Target, a bacterial GNAT family acetyltransferase: MEQKDIEVILQYRQREVDMDEVFHRIKEDYEAHGHKEEIKKQEVYVKPEDFTAYYVINGDAVGKVQLF

Starting antibody Fv, numbered sequentially along each chain: VH: QVQLQQSGPEVVKPGASVKMSCKASGYTSDLLLIHWVRQKPGQGLDWIGYILPSEGKTDYDEKFKGKATLTSDTSTSTAYMELSSLRSEDTAVYYCARSPYIPGILFPFNYWGQGTLVTVSS VL: DIVMTQSPDSLAVSLGERVTMNCKSSQSLYSSELGRNGLAWYQQKPGQSPKLLIYWASTRASGVPDRFSGSGSGTDFTLTISSVQAEDVAVYYCQQYYSGYTFGGGTKLEIK

Co-folded model of the target and the binder:
Amino acid sequence: MEQKDIEVILQYRQREVDMDEVFHRIKEDYEAHGHKEEIKKQEVYVKPEDFTAYYVINGDAVGKVQLF
Amino acid sequence: QVQLQQSGPEVVKPGASVKMSCKASGYTSDLLLIHWVRQKPGQGLDWIGYILPSEGKTDYDEKFKGKATLTSDTSTSTAYMELSSLRSEDTAVYYCARSPYIPGILFPFNYWGQGTLVTVSS
Amino acid sequence: DIVMTQSPDSLAVSLGERVTMNCKSSQSLYSSELGRNGLAWYQQKPGQSPKLLIYWASTRASGVPDRFSGSGSGTDFTLTISSVQAEDVAVYYCQQYYSGYTFGGGTKLEIK
Repeated sequence: MEQKDIEVILQYRQREVDMDEVFHRIKEDYEAHGHKEEIKKQEVYVKPEDFTAYYVINGDAVGKVQLF
Repeated sequence: QVQLQQSGPEVVKPGASVKMSCKASGYTSDLLLIHWVRQKPGQGLDWIGYILPSEGKTDYDEKFKGKATLTSDTSTSTAYMELSSLRSEDTAVYYCARSPYIPGILFPFNYWGQGTLVTVSS
Repeated sequence: DIVMTQSPDSLAVSLGERVTMNCKSSQSLYSSELGRNGLAWYQQKPGQSPKLLIYWASTRASGVPDRFSGSGSGTDFTLTISSVQAEDVAVYYCQQYYSGYTFGGGTKLEIK
């Protein structure tokens, strides 16, 4: 099974989000900050208690997007 | 391209204070810490403290409390460190460095400034 | 407070040799919350600023050559250079970032 065939739904205290949507928001946020570099490494820190996903791309660019 | 440009060298007398700067250019974010690190001549690295410029939040190593004061000016993307009551043993290179800031998670320093030499001499 | 101890203080090797240096912490750096060790390695070449090599004990930073690798967990960590090159002359520092920030004393690498 390849990664793209897996759907991940995050559920937290009666809220939920499709993680594919979260990754889409991250890509949009990264590009909205003017970044055009190829994404070689991406770390995503999902913090449901903050309603936020934080990202670090290429060990350099850091940002956040809303989960819920 | 991320760069941290520090202010030039300082030569001062014992008892004086100095304030040095660290200007960030390239990618900037509300989610970055600016750290300060001391390196005495021929010696290792000592972490001084950090500032979160977006919130003005600071944290210091215990041995630098009362010695170092960290501030920032977000309009110029510049962090500052002031060292007070300087003595000859404070002669060192002082680096700024940056890390990601994510609540509850500490990160290492992925970019460093070139260092500011402070010489305390009678 | 976490104490970081590096060994040896210095070493000299021939070009192409494998080099191993050690870093020991006074307490475990393993975070069960993150599943990672809060340990980094830095390289400082003569007259230059430190440069991040390895973080989370074993993850190579961007642009760092494959000959650099980190290993270990808990309290004992190792930096390995598989085939030393002339440009690797530097002092290598470990750093814990599990609780606050503490650097080790450094290991100086020379070419003989």

All structures and outcomes here were computed, with none measured in an assay.

## Variant 1

The mutations were heavy Pro103→Ser, Leu106→Gly and Asn110→Asp, all in CDR-H3. Pro103 had packed against target Tyr54 and hydrogen-bonded through its backbone to Lys47, Asn110 had bonded to the target's Gly59 backbone, and Leu106 had no stable contact. Predicted affinity fell below that of the starting design, the first incumbent. No reliable pose emerged; serine and glycine may have loosened the loop.

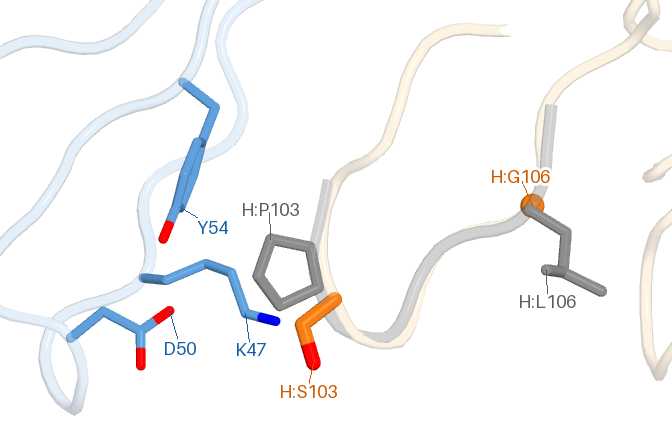
Heavy Pro103→Ser and Leu106→Gly near target Lys47, Asp50 and Tyr54, with old side chains gray, new ones orange and target residues blue. In every panel, a dashed line is a polar contact in that particular model; the text follows the consensus of the predictions, so the two can differ.

## Variant 2

Heavy Pro100→Leu, Ile102→Val and Pro103→Phe came together. Pro100 had rested on target Val56 and Val62, Ile102 on Tyr45 and Tyr54, and Pro103 on Tyr54. The variant badly underperformed the incumbent in the prediction. Its placement was uncertain, and no single mutation could be blamed, though replacing both prolines might have reshaped CDR-H3.

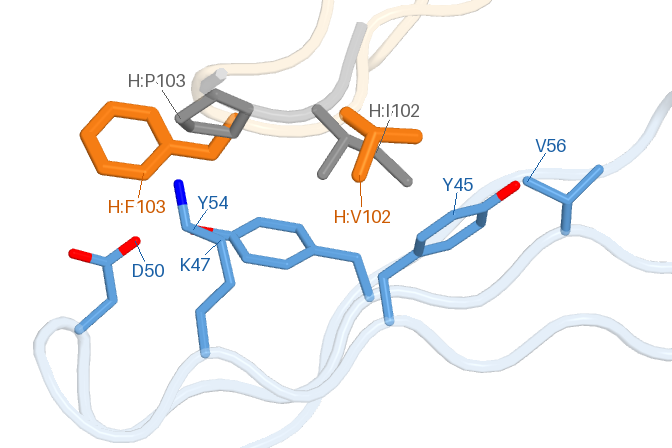
Heavy Ile102→Val and Pro103→Phe with target Tyr45, Lys47 and Tyr54.

## Variant 3

Next were heavy Leu31→Arg, Pro100→Ser and Tyr111→Ser. Leu31, in CDR-H1, had covered target Val62, Gly63 and Lys64; Pro100 had touched Val56 and Val62; Tyr111 had packed against and hydrogen-bonded to Asp60. The modelled complex appeared far less stable and had no trustworthy pose. Polar replacements plausibly suited the valine patch poorly, and arginine may have repelled Lys64.

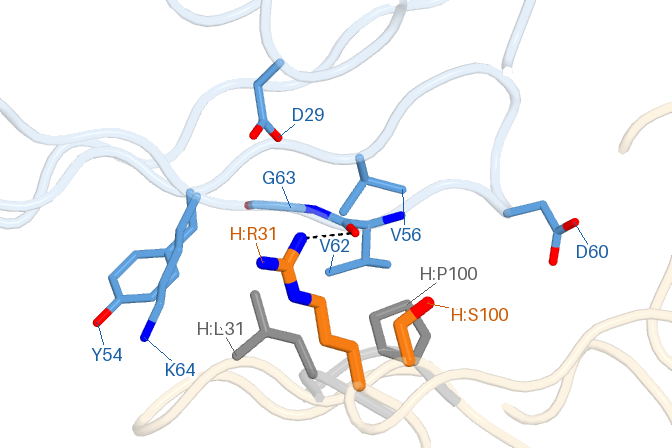
Heavy Leu31→Arg and Pro100→Ser with target Val56, Val62 and Lys64.

## Variant 4

This combined heavy Tyr27→Ile and Phe107→His with light Tyr55→Phe. Tyr27 had contacted target His35, Ala61 and Val62, bonding to the Val62 backbone. Phe107 had lain against Tyr45 and Val56, and framework Tyr55 had hydrogen-bonded to Lys41. The set was predicted to be affinity-neutral.

Ile27 only grazed target His33 and His35, His107 kept its partners, and Phe55 packed on Gly59. Light Arg36 lost its bond to target Tyr45, while heavy Ile102 reached Val56 and light Trp56 bonded to Glu43, perhaps compensating.

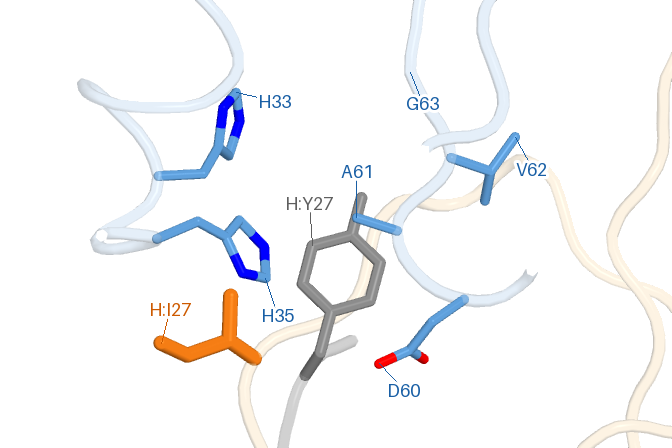
Heavy Tyr27→Ile with target His33, His35 and Val62.

## Variant 5

Heavy Tyr111→Phe removed the hydroxyl from a residue that had both packed on and hydrogen-bonded to target Asp60. Predicted affinity held steady. The ring still met Asp60, suggesting that the hydrogen bond added little.

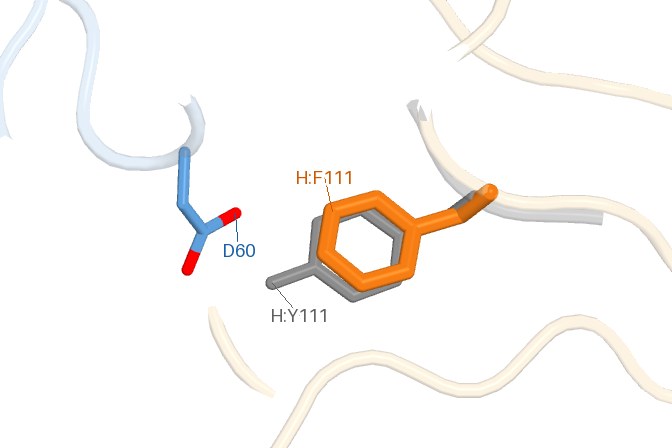
Heavy Tyr111→Phe beside target Asp60.

## Variant 6

Heavy Ile105→Leu changed the branching of a side chain that leaned on target Tyr45. In the calculation, it matched the incumbent. Leucine made the same contact, so exact shape seemed unimportant there.

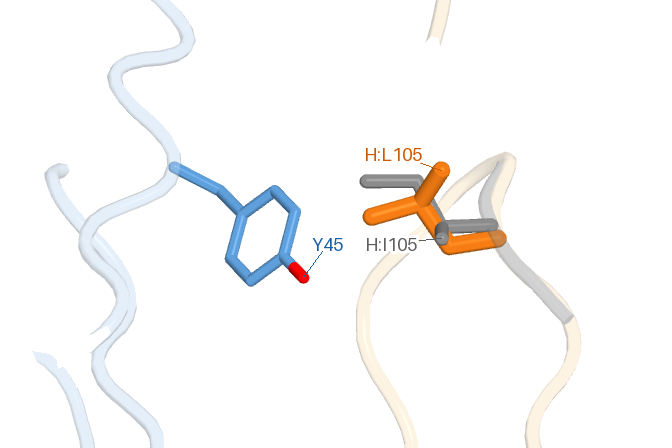
Heavy Ile105→Leu beside target Tyr45.

## Variant 7

Heavy Leu31→Trp, Asn110→Asp and Tyr111→His altered residues that had contacted target Val62 through Lys64, Gly59, and Asp60, respectively. Carrying these, the modelled complex appeared less stable. It could not be placed reliably. Tryptophan may have been too bulky, or Asp110, shared with variant 1, may have repelled target Asp60.

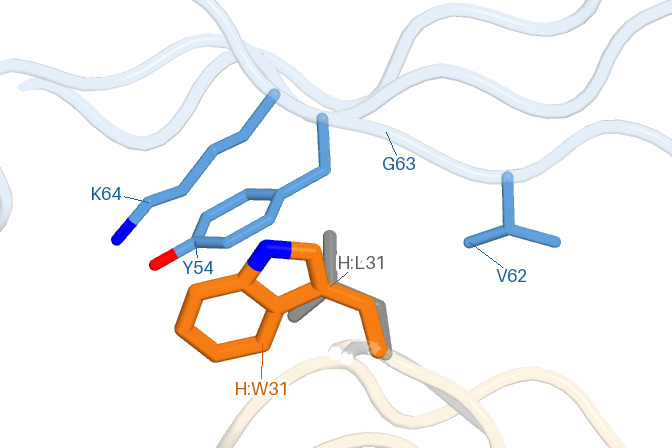
Heavy Leu31→Trp with target Tyr54, Val62, Gly63 and Lys64.

## Variant 8

Heavy Ile102→Tyr enlarged the residue packed against target Tyr45 and Tyr54. The prediction marked it as strongly affinity-reducing. No dependable pose remained, most likely because another aromatic ring could not fit beside those tyrosines.

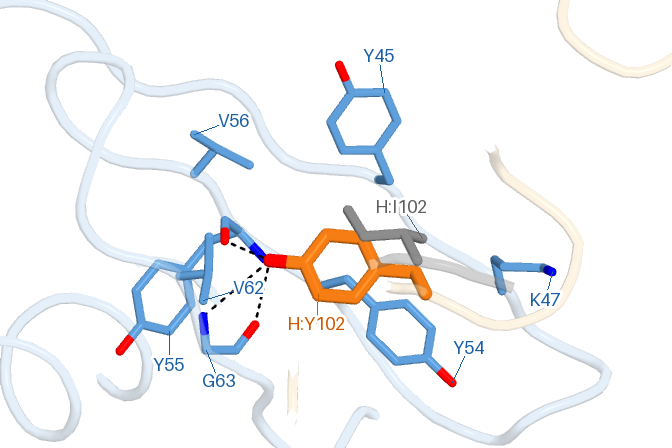
Heavy Ile102→Tyr with target Tyr45, Tyr54 and Val56.

## Variant 9

Heavy Asn110→Tyr replaced the amide that bonded to the backbone of target Gly59. Expected affinity stayed about level. The ring packed on Gly59 instead, and heavy Tyr27 picked up target His33, so packing apparently could stand in for the bond.

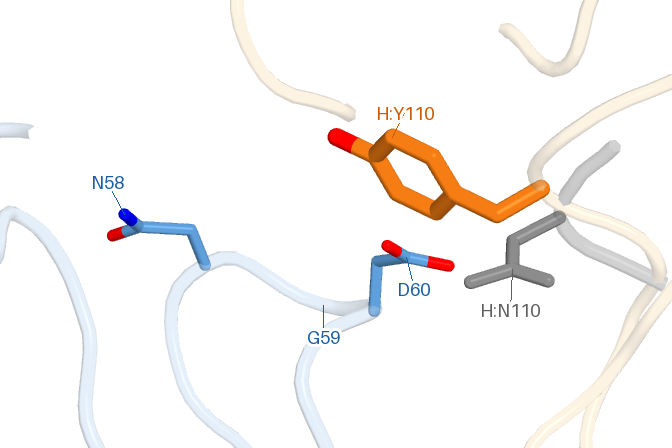
Heavy Asn110→Tyr with target Asn58, Gly59 and Asp60.

## Variant 10

Heavy Tyr101→Phe and Phe107→Leu were joined by light Arg36→Gln in CDR-L1. Tyr101 had no lasting contact, Phe107 had packed on target Tyr45 and Val56, and Arg36 had a salt bridge to Glu43 and a hydrogen bond to Tyr45. The computed standing equalled the incumbent's.

Leu107 merely brushed Tyr45, and neither Phe101 nor Gln36 held a contact. Light Tyr55 now bonded to and packed on target Glu43, and heavy Arg98 bonded to the Asp60 backbone, possibly offsetting the losses.

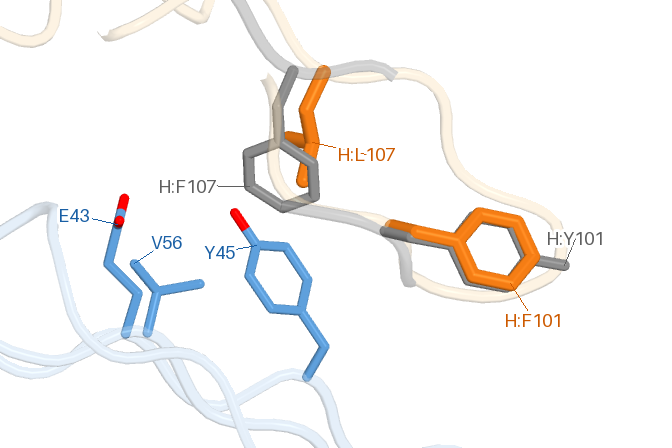
Heavy Phe107→Leu and Tyr101→Phe with target Glu43, Tyr45 and Val56.

## Variant 11

Heavy Arg98→Ile removed the CDR-H3 residue that formed a salt bridge with target Asp60. The modelled complex appeared about as stable as the incumbent's. Isoleucine found no steady partner, so the bridge seemed dispensable, perhaps because burying charges costs about as much as pairing them returns.

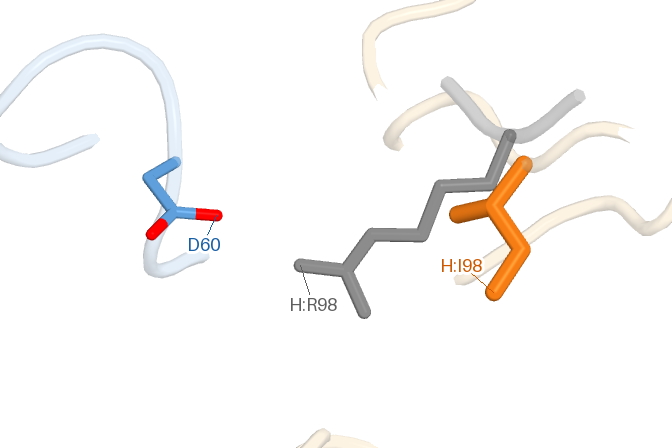
Heavy Arg98→Ile beside target Asp60.

## Variant 12

Heavy Pro100→Ile changed the residue sitting on target Val56 and Val62. It was predicted to enhance affinity and became the incumbent. Isoleucine kept both partners, while heavy Asn110 lost its bond to target Gly59. The contacts did not explain the gain, though a larger hydrophobic side chain may have covered the valines better.

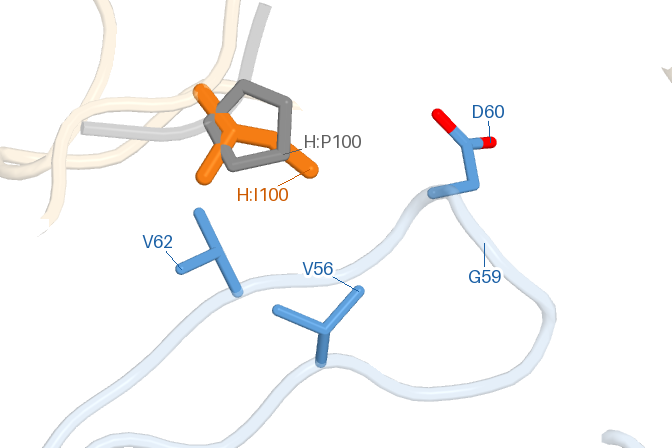
Heavy Pro100→Ile with target Val56, Gly59 and Val62.

## Variant 13

Heavy Ile100→Pro restored the original residue, alongside Ile102→Val and Pro108→Lys. In the incumbent, Ile100 had touched target Val56 and Val62, Ile102 had touched Tyr45, Tyr54 and Val62, and Pro108 had no consistent partner. Predicted affinity rose, and this variant took over.

Pro100 kept both valines, Val102 kept the tyrosines, and Lys108 hydrogen-bonded to the target's Gly59 backbone, as heavy Asn110 did once more. Light Leu34 gained target Tyr45 and light Tyr55 gained Gly59, while heavy Tyr27 left Ala61. A firmer hold on the Gly59 loop may have helped, but Lys108 and Val102 were not separated, and proline was not shown to beat isoleucine.

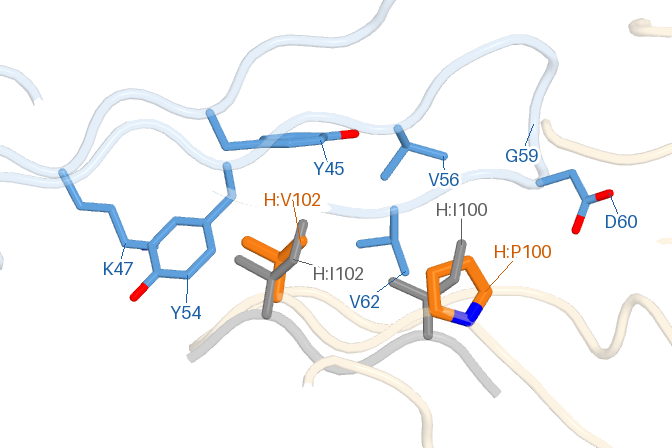
Heavy Ile102→Val and Ile100→Pro with target Tyr45, Tyr54, Val56 and Val62.

## Variant 14

Heavy Phe107→Val shrank the residue spanning target Tyr45 and Val56. In the prediction it fell far behind the incumbent, with no credible pose. Histidine and leucine had been tolerated in combinations on the starting design, so aromaticity seemed optional. Valine may have been too short, or its branching next to the backbone may have distorted the loop.

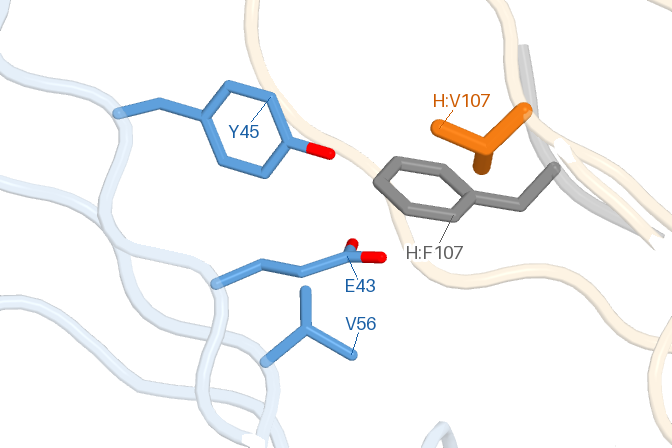
Heavy Phe107→Val with target Glu43, Tyr45 and Val56.

## Variant 15

Heavy Ile105→Tyr put a ring where isoleucine had met target Tyr45. The modelled complex appeared about equally stable, and the incumbent stayed. Tyr105 packed on Tyr45, while light Leu34 lost that contact, so one may simply have replaced the other.

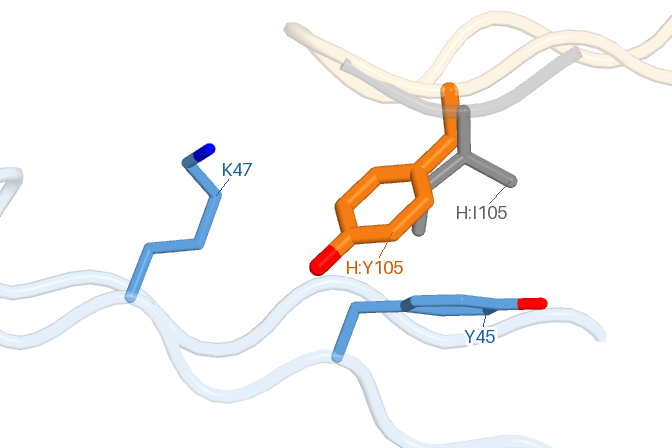
Heavy Ile105→Tyr with target Tyr45 and Lys47.

## Variant 16

Heavy Gly104→Asp and Ile105→Tyr were combined with light Glu33→Ser in CDR-L1. Only Ile105 had a steady contact, with target Tyr45. The set was predicted to enhance affinity and became the incumbent.

Asp104 formed a salt bridge with target Lys47, Tyr105 packed on Tyr45 as light Leu34 again let go, and Ser33 had no regular partner. Since Ile105→Tyr alone had been neutral, the bridge was the likeliest explanation, although removing the light-chain charge could also have contributed.

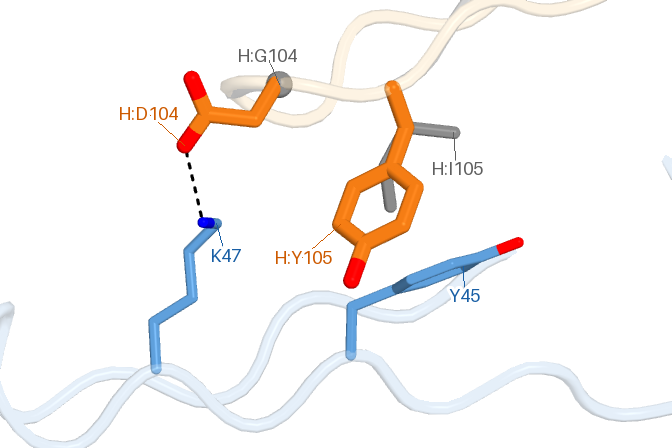
Heavy Ile105→Tyr and Gly104→Asp with target Tyr45 and Lys47.

## What the predictions favored

Variant 16 was the best overall: VH: QVQLQQSGPEVVKPGASVKMSCKASGYTSDLLLIHWVRQKPGQGLDWIGYILPSEGKTDYDEKFKGKATLTSDTSTSTAYMELSSLRSEDTAVYYCARSPYVPDYLFKFNYWGQGTLVTVSS VL: DIVMTQSPDSLAVSLGERVTMNCKSSQSLYSSSLGRNGLAWYQQKPGQSPKLLIYWASTRASGVPDRFSGSGSGTDFTLTISSVQAEDVAVYYCQQYYSGYTFGGGTKLEIK

It carried heavy Ile102→Val, Gly104→Asp, Ile105→Tyr and Pro108→Lys, plus light Glu33→Ser. It was predicted to bind far better than the start, with moderate confidence in the interface.

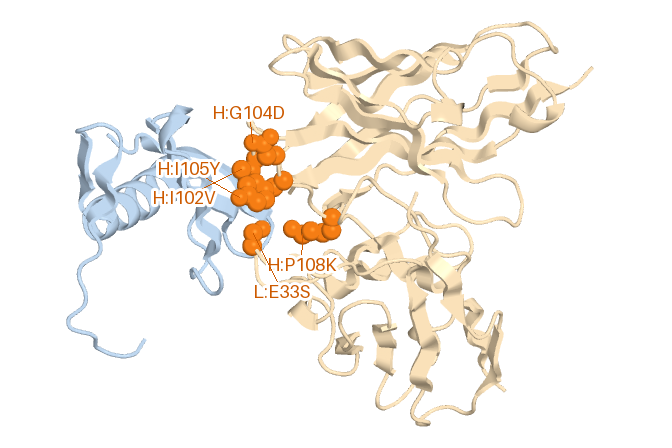
The final complex, with the target pale blue, the binder pale orange and side chains that differ from the start as orange spheres.

The predictions favored hydrophobic cover over the target's strand residues Tyr45, Tyr54, Val56 and Val62, mostly from CDR-H3. On the heavy chain, that meant proline or isoleucine at 100, compact valine or isoleucine at 102, and phenylalanine at 107, where histidine and leucine also passed in combinations. Position 105 accepted isoleucine, leucine or tyrosine.

Around that core, the improved designs placed heavy Asp104 against target Lys47 and heavy Lys108 against the Gly59 backbone, although neither was tested alone. The polar contacts of heavy Arg98 and Tyr111 with target Asp60 each appeared expendable.

The clearest things to avoid were tyrosine at heavy 102 and valine at heavy 107. Replacing heavy Leu31 or Pro103, or introducing Asp110, occurred only in losing combinations, so the predictions leaned more tentatively toward keeping that leucine and proline and leaving position 110 uncharged.